# Changes to a minibinder against a Clostridioides difficile M48 metallopeptidase

The target was an M48 family metallopeptidase from Clostridioides difficile, possibly a single domain of the full protein. Its site comprised a stretch of β-strand, the adjoining loop and a neighbouring helical face.

Target sequence: KCLYVGEEYHLVIKELLRDSVKKSNCRITINEYQIVVQTNDTSTDFIKKSLKSWYKMESERIVLERIDFLKLNCEIMKQLVPASVKVKEQNKRWGSCTAQKNIYINSKISMARLDVIDYVIIHEFSHLVHMNHSKKFYDLVKSIMPDYKDKENWLKINGYKIII

Starting design, an 82-residue minibinder: DAELDRLIDELEAASESERRRVERAIRRRLRRIARRARRRNPGARVRLSLEDLGDDRYRVILAFWADGIDEFTKYEFERRPQ

This is the structural model for those sequences.
């Protein structure tokens, strides 16, 4: 079972039996019930790396779409302008914001619920104004997402499931 | 895409002197694939790339998003000239 946007999907591996193909390849698709990996290389390492690549690309797409959504629906978010937003693999955190205003979001974030993804974005964007986790920082987060503690709690409870 | 497959095979076998020419050919083919996809479906979002992973390793990504359909294809290979 694999998480995607807060839902569990059945992982289905379909082996491609093409004798003429000498390089490892895969195609990953998703439907309402399944994440399907079609591949000529069924090794665990290749499948895991391929899923990591797929989740990273989905995270990049979803984060950009949600940033646009948040800016359309929240005046405060329109005013928060980072130097960059990038998705990268991170082992110990869901996101970060540097002093230079570069925001990094975990490449597995596409496994989380959509509203939790929004929370992580809001959290990191709020660091553009308040670098530490002061009362003013959380007041800003709460002004954008009043129920942010529910999303924070989801990550505490379900974070261990966000693994490939 | 048969032509992309052929170009990937060519890069696998490419000498150092041919390497950049074949890389450019692959990127050109990817741009052409992207343009065709957008013409067939103007609402499609497309991300196609040739990534240099270092140590003569490469990754090609073909990702297409259209209403109701997501497709992702990955190739990984290593350049091994004779």
């Amino acid at each position: 079972k694999c998480l995607y946007v807060g839902e569990e999907y059945h992982l289905v591996i379909k082996e491609l039996l093409r004798d003429s193909v000498k390089k490892s390849n895969c195609r990953i698709t998703i439907n309402e019930y399944q994440i399907v990996v079609q591949t000529n290389d069924t090794s665990t390492d290749f499948i895991k790396k391929s899923l990591k690549s797929w989740y990273k690309m989905e995270s990049e797409r979803i984060v950009l779409e949600r940033i646009d959504f948040l800016k359309l629906n929240c005046e405060i978010m329109k005013q928060l302008v980072p130097a960059s937003v990038k998705v990268k693999e991170q082992n110990k955190r869901w996101g970060s914001c540097t002093a230079q205003k570069n925001i990094y979001i975990n490449s597995k974030i596409s496994m989380a619920r959509l509203d939790v993804i929004d929370y992580v974005i809001i959290h990191e964007f709020s660091h553009l104004v308040h670098m530490n986790h002061s009362k003013k920082f959380y007041d800003l987060v709460k002004s954008i997402m009043p129920d942010y503690k529910d999303k924070e709690n989801w990550l505490k409870i379900n974070g261990y499931k966000i693994i490939i | 895409d048969a032509e992309l497959d052929r170009l990937i095979d060519e890069l696998e076998a490419a000498s150092e002197s041919e390497r950049r020419r074949v890389e450019r050919a692959i990127r050109r083919r990817l741009r052409r694939i992207a343009r065709r996809a957008r013409r067939r479906n103007p609402g499609a979002r497309v991300r196609l790339s040739l990534e240099d992973l270092g140590d003569d390793r490469y990754r090609v990504i073909l990702a297409f998003w259209a209403d109701g359909i997501d497709e992702f294809t990955k190739y990984e290979f290593e350049r091994r000239p004779q």

The binder laid its third strand alongside target residues Ser24 to Ile28, with its first helix next to the loop. All structures and changes in binding described here were computed, not measured. Each trial made one change to the running best and was compared with it.

## 1. F72H

F72H was predicted to lower affinity sharply. Binder Phe72, on the third strand, had hydrogen-bonded through its backbone to target Ile28, while its ring lay against Ile28, Ser53, Trp54 and Met57. With histidine, the binder could not be placed reliably. A smaller, more polar ring probably suited this largely hydrophobic patch poorly, and the change was dropped.

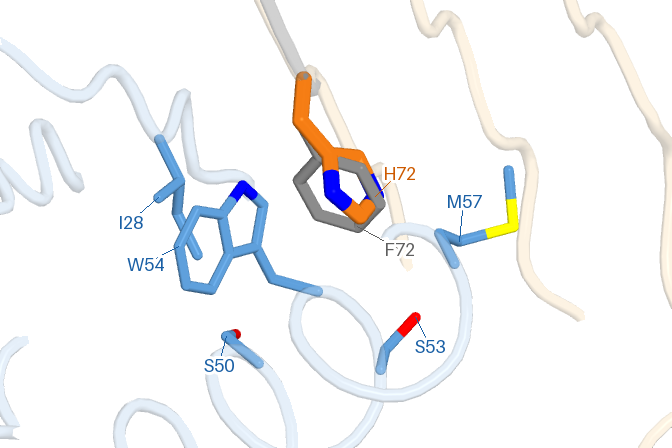
F72H, with the old side chain in gray, the new one in orange and target residues Ile28, Ser50, Ser53, Trp54 and Met57 in blue. Each close-up shows one of several predicted models, with close polar atoms joined by dashes; the text counts only contacts that most of the models share.

## 2. R45P

Versus the running best, R45P was predicted to bind worse. Binder Arg45, on the first strand, had formed a salt bridge with target Glu65, and the variant's position on the target was uncertain. Proline removes both the charge and a backbone NH, so either the lost bridge or a disturbed strand could have been responsible. Arginine stayed.

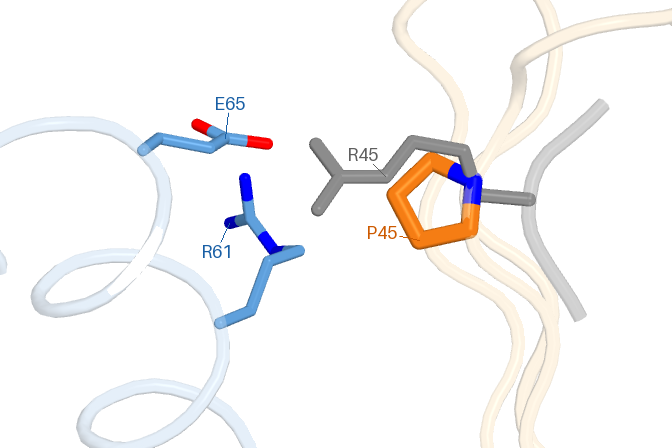
R45P beside target Arg61 and Glu65.

## 3. F72R

Following F72R, the binder was expected to hold the target far more weakly. No dependable complex emerged to show what replaced the phenylalanine's contacts. Burying a charged, flexible side chain among target Ile28, Trp54 and Met57 would likely be costly, and the change was not kept.

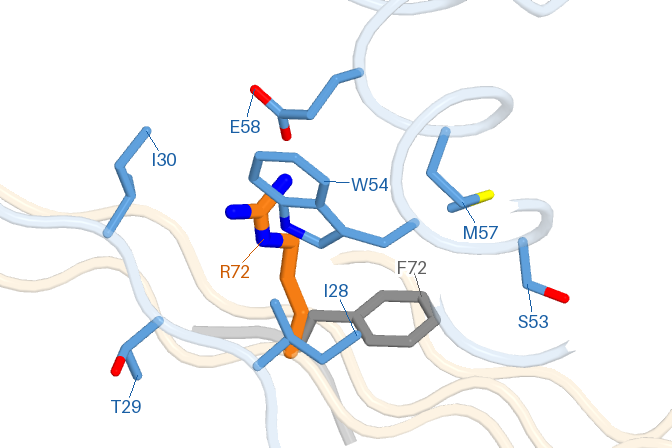
F72R laid onto the earlier design's pose, near target Ile28, Trp54, Met57 and Glu58.

## 4. D9W

When introduced into this binder, D9W impaired predicted binding. Binder Asp9, on the first helix, had made a salt bridge with Lys23 in the target's loop. The variant did not settle into a clear arrangement, perhaps because a bulky, neutral ring could not replace that charge pairing. Aspartate was retained.

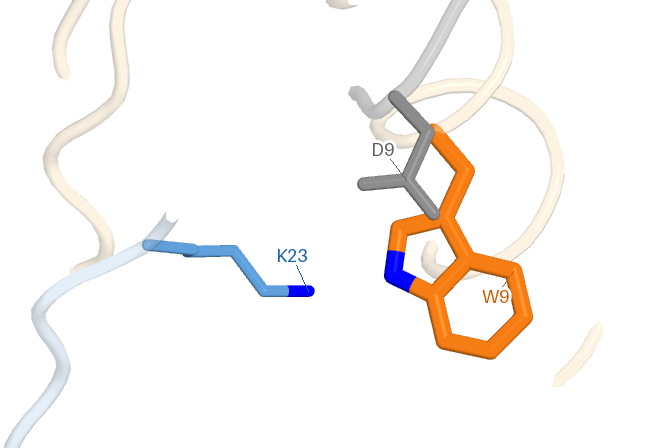
D9W beside target Lys23.

## 5. F72L

The prediction for F72L was greatly reduced binding. Leucine kept the binder position hydrophobic, yet the complex could not be modelled with confidence. This suggested that the patch around target Ile28, Trp54 and Met57 also needed the size and flat shape of the phenyl ring. The running best stood.

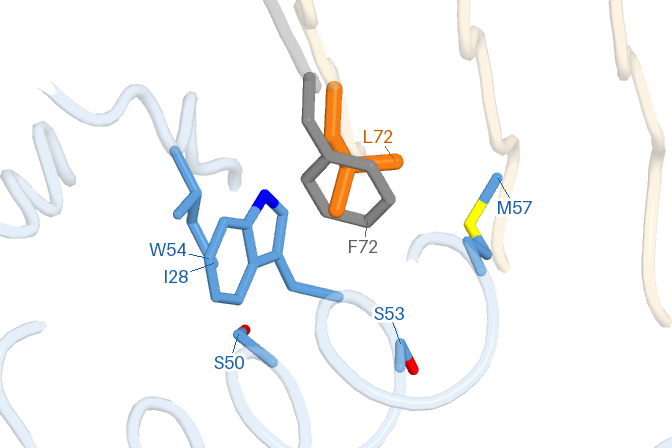
F72L among target Ile28, Ser50, Ser53, Trp54 and Met57.

## 6. F72D

F72D lowered predicted affinity by a wide margin, and no trustworthy placement was found. Aspartate is too short to cover the surface that binder Phe72 had occupied, and its charge would probably be poorly accommodated beside target Ile28 and Met57. It was discarded.

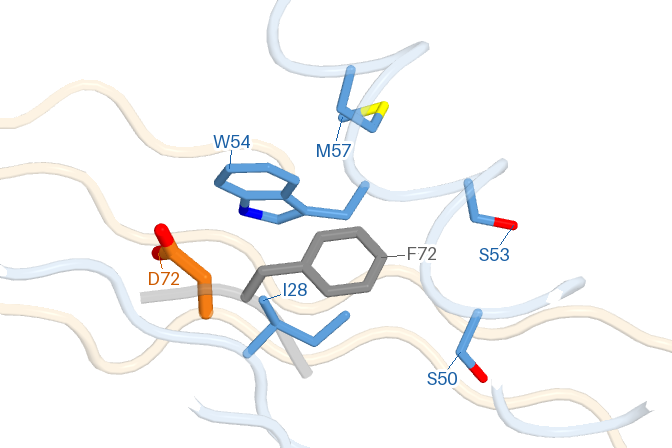
F72D laid onto the earlier design's pose, among target Ile28, Ser53, Trp54 and Met57.

## 7. E12M

Compared with the running best, E12M was predicted to bind better. Binder Glu12, on the first helix, had only grazed target Lys23, whereas methionine rested against both Lys22 and Lys23. Lysine has a long hydrocarbon stem beneath its charge, which a flexible nonpolar side chain can plausibly cover. Elsewhere, binder Ile61 came into contact with target Met57. E12M was carried forward.

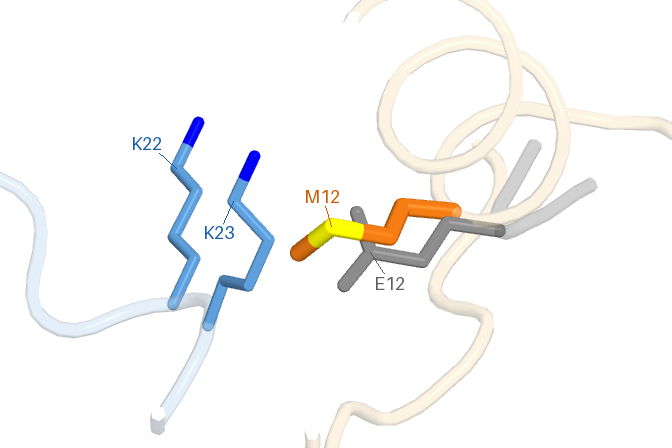
E12M beside target Lys22 and Lys23.

## 8. F72Y

After F72Y, the binder was expected to bind much more weakly, and its placement became unreliable. Tyrosine adds only a hydroxyl to the ring that had nestled against target Ile28, Ser53, Trp54 and Met57. Together with the earlier substitutions, this suggested a snug site with little tolerance for extra length or polarity. Binder Phe72 stayed.

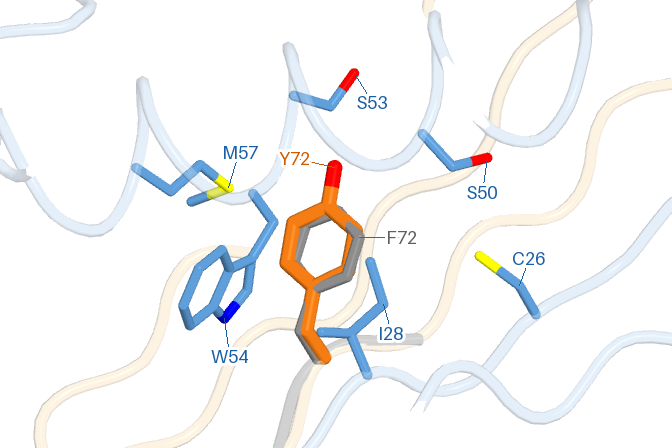
F72Y laid onto the earlier design's pose, among target Cys26, Ile28, Ser53, Trp54 and Met57.

## 9. Y75R

Introducing Y75R severely impaired predicted binding. Binder Tyr75, on the third strand, had leaned against target Lys23 and Asn25, but the arginine variant gave no convincing complex. Losing the flat ring and bringing a positive charge near Lys23 may both have contributed. The change was dropped.

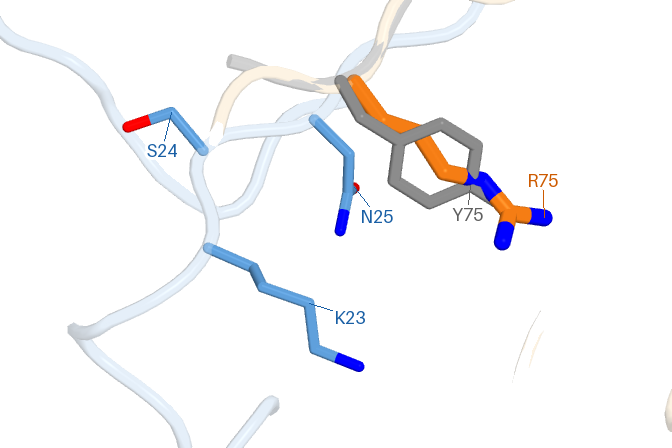
Y75R beside target Lys23, Ser24 and Asn25.

## 10. E76T

For E76T, the predicted result was a large reduction in binding. In the running best, binder Glu76 on the third strand had a backbone hydrogen bond to target Ser24, contact with Phe46 and a salt bridge to Lys49. The variant could not be positioned with any certainty. Threonine generally suits strands, but it probably lacked the reach and charge needed here, and glutamate remained.

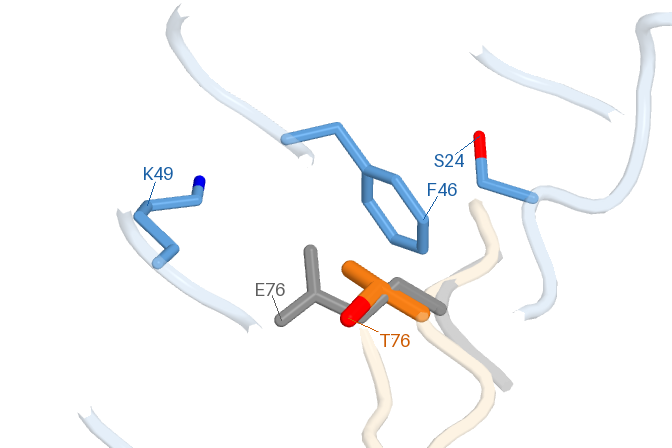
E76T laid onto the earlier design's pose, near target Ser24, Phe46 and Lys49.

## 11. D70N

D70N was predicted to raise affinity. Binder Asp70, on the third strand, had only brushed target Ile28 and Thr29 in the running best, and in the starting model it had sat close to the like-charged Glu58. Asparagine formed a hydrogen bond with Glu58. The amide likely helped by replacing a repelling charge with a donor of similar size. This variant became the running best.

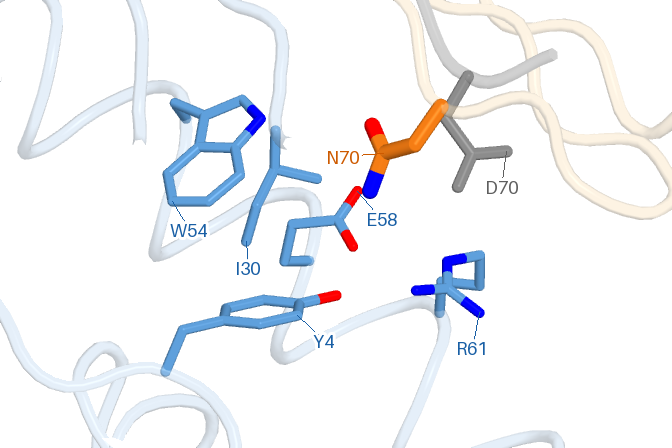
D70N near target Ile30, Trp54, Glu58 and Arg61.

## 12. R47K

Against the running best, R47K was predicted to bind about equally well. Binder Arg47, on the first strand, had touched target Met57 and formed a salt bridge with Glu60. Lysine kept the bridge but lost the Met57 contact, while binder Arg45 gained a contact with target Leu64. Either positive side chain appeared adequate, and arginine was left in place.

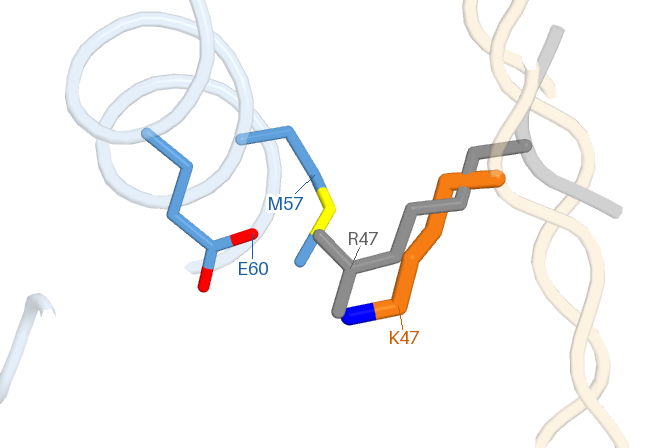
R47K beside target Met57 and Glu60.

## 13. M12W

With M12W, the binder was expected to bind the target more weakly. Binder Met12 had lain against target Lys22 and Lys23, but tryptophan kept only Lys22. The rigid ring presumably fitted the pair of lysines less well. A salt bridge between binder Arg45 and target Glu65 appeared without offsetting the loss, and methionine stayed.

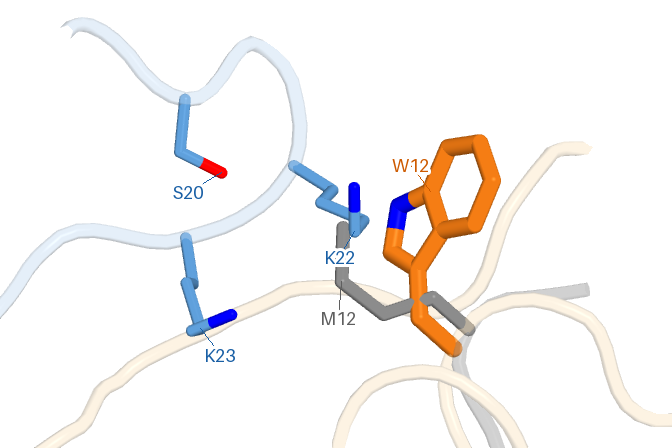
M12W beside target Ser20, Lys22 and Lys23.

## 14. K74M

In this binder, K74M improved predicted binding. Binder Lys74, on the third strand, had a backbone hydrogen bond to target Cys26, lay against Phe46 and Ser50, and also hydrogen-bonded to Ser50. Methionine kept all of this except the Ser50 hydrogen bond. A neutral chain probably sat more comfortably beside Phe46 and the positive Lys49. Elsewhere, the salt bridge from binder Glu76 to target Lys49 reappeared, while one from binder Glu71 to target Arg27 was lost. K74M was carried forward.

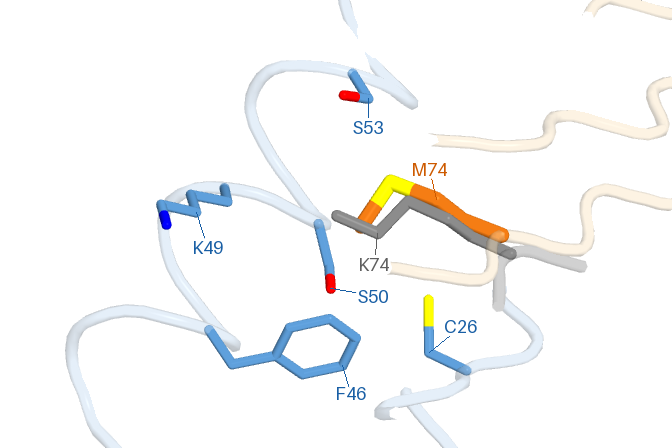
K74M near target Cys26, Phe46, Lys49, Ser50 and Ser53.

## 15. R29Q

R29Q was predicted to make essentially no difference to binding. Binder position 29 lay on the second helix, and neither arginine nor glutamine made a lasting contact with the target, which fitted the unchanged outcome. The change was not adopted.

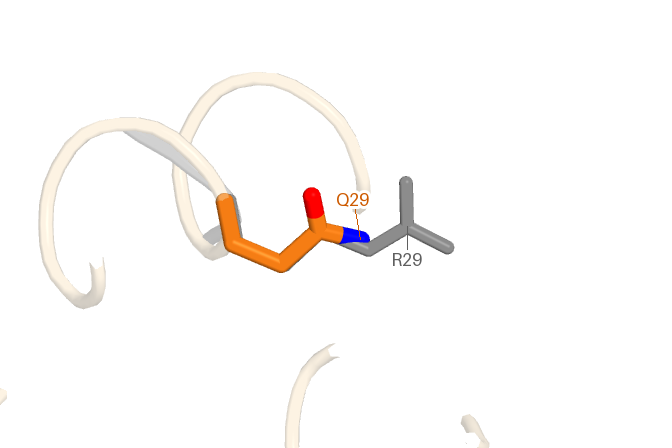
R29Q, with no target residue close enough to be drawn.

## The resulting design

The best design overall carried E12M, D70N and K74M. It was predicted to bind far better than the starting design, and its interface was modelled with confidence.

Final sequence: DAELDRLIDELMAASESERRRVERAIRRRLRRIARRARRRNPGARVRLSLEDLGDDRYRVILAFWADGINEFTMYEFERRPQ

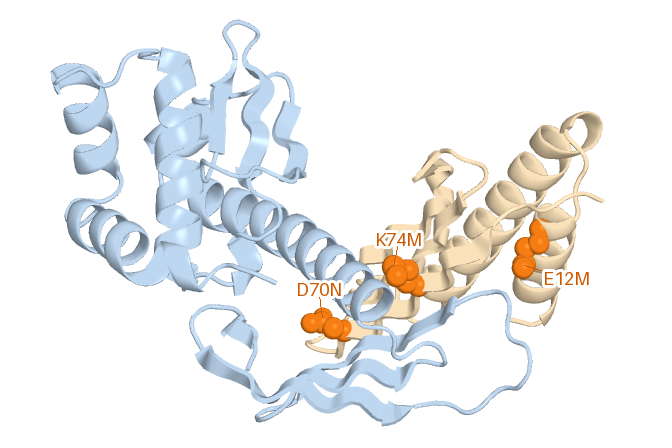
The whole final complex, with the target in pale blue, the binder in pale orange and the side chains changed by E12M, D70N and K74M as orange spheres.

## What the predictions favored

The modelled interface centred on the binder's third strand, where positions 72, 74 and 76 paired through their backbones with target Ile28, Cys26 and Ser24. The predictions strongly favored phenylalanine at 72, against target Ile28, Trp54 and Met57. Along the same strand they favored neutral methionine over lysine at 74, tyrosine over arginine at 75, and glutamate at 76, within reach of target Lys49. At 70, an amide that could donate a hydrogen bond to target Glu58 did better than an acid.

Around that strand, target Lys22 and Lys23 were best served by an acid at binder position 9 and flexible methionine at 12. Target Glu60 accepted either arginine or lysine at 47. Binder Trp65 and Ile61 also covered target Met57, though neither was varied.

The changes to avoid, on these predictions, were tryptophan at 9 or 12, proline at 45, a positive charge at 75, a short neutral side chain at 76 and, above all, replacing Phe72, where even leucine and tyrosine fared far worse.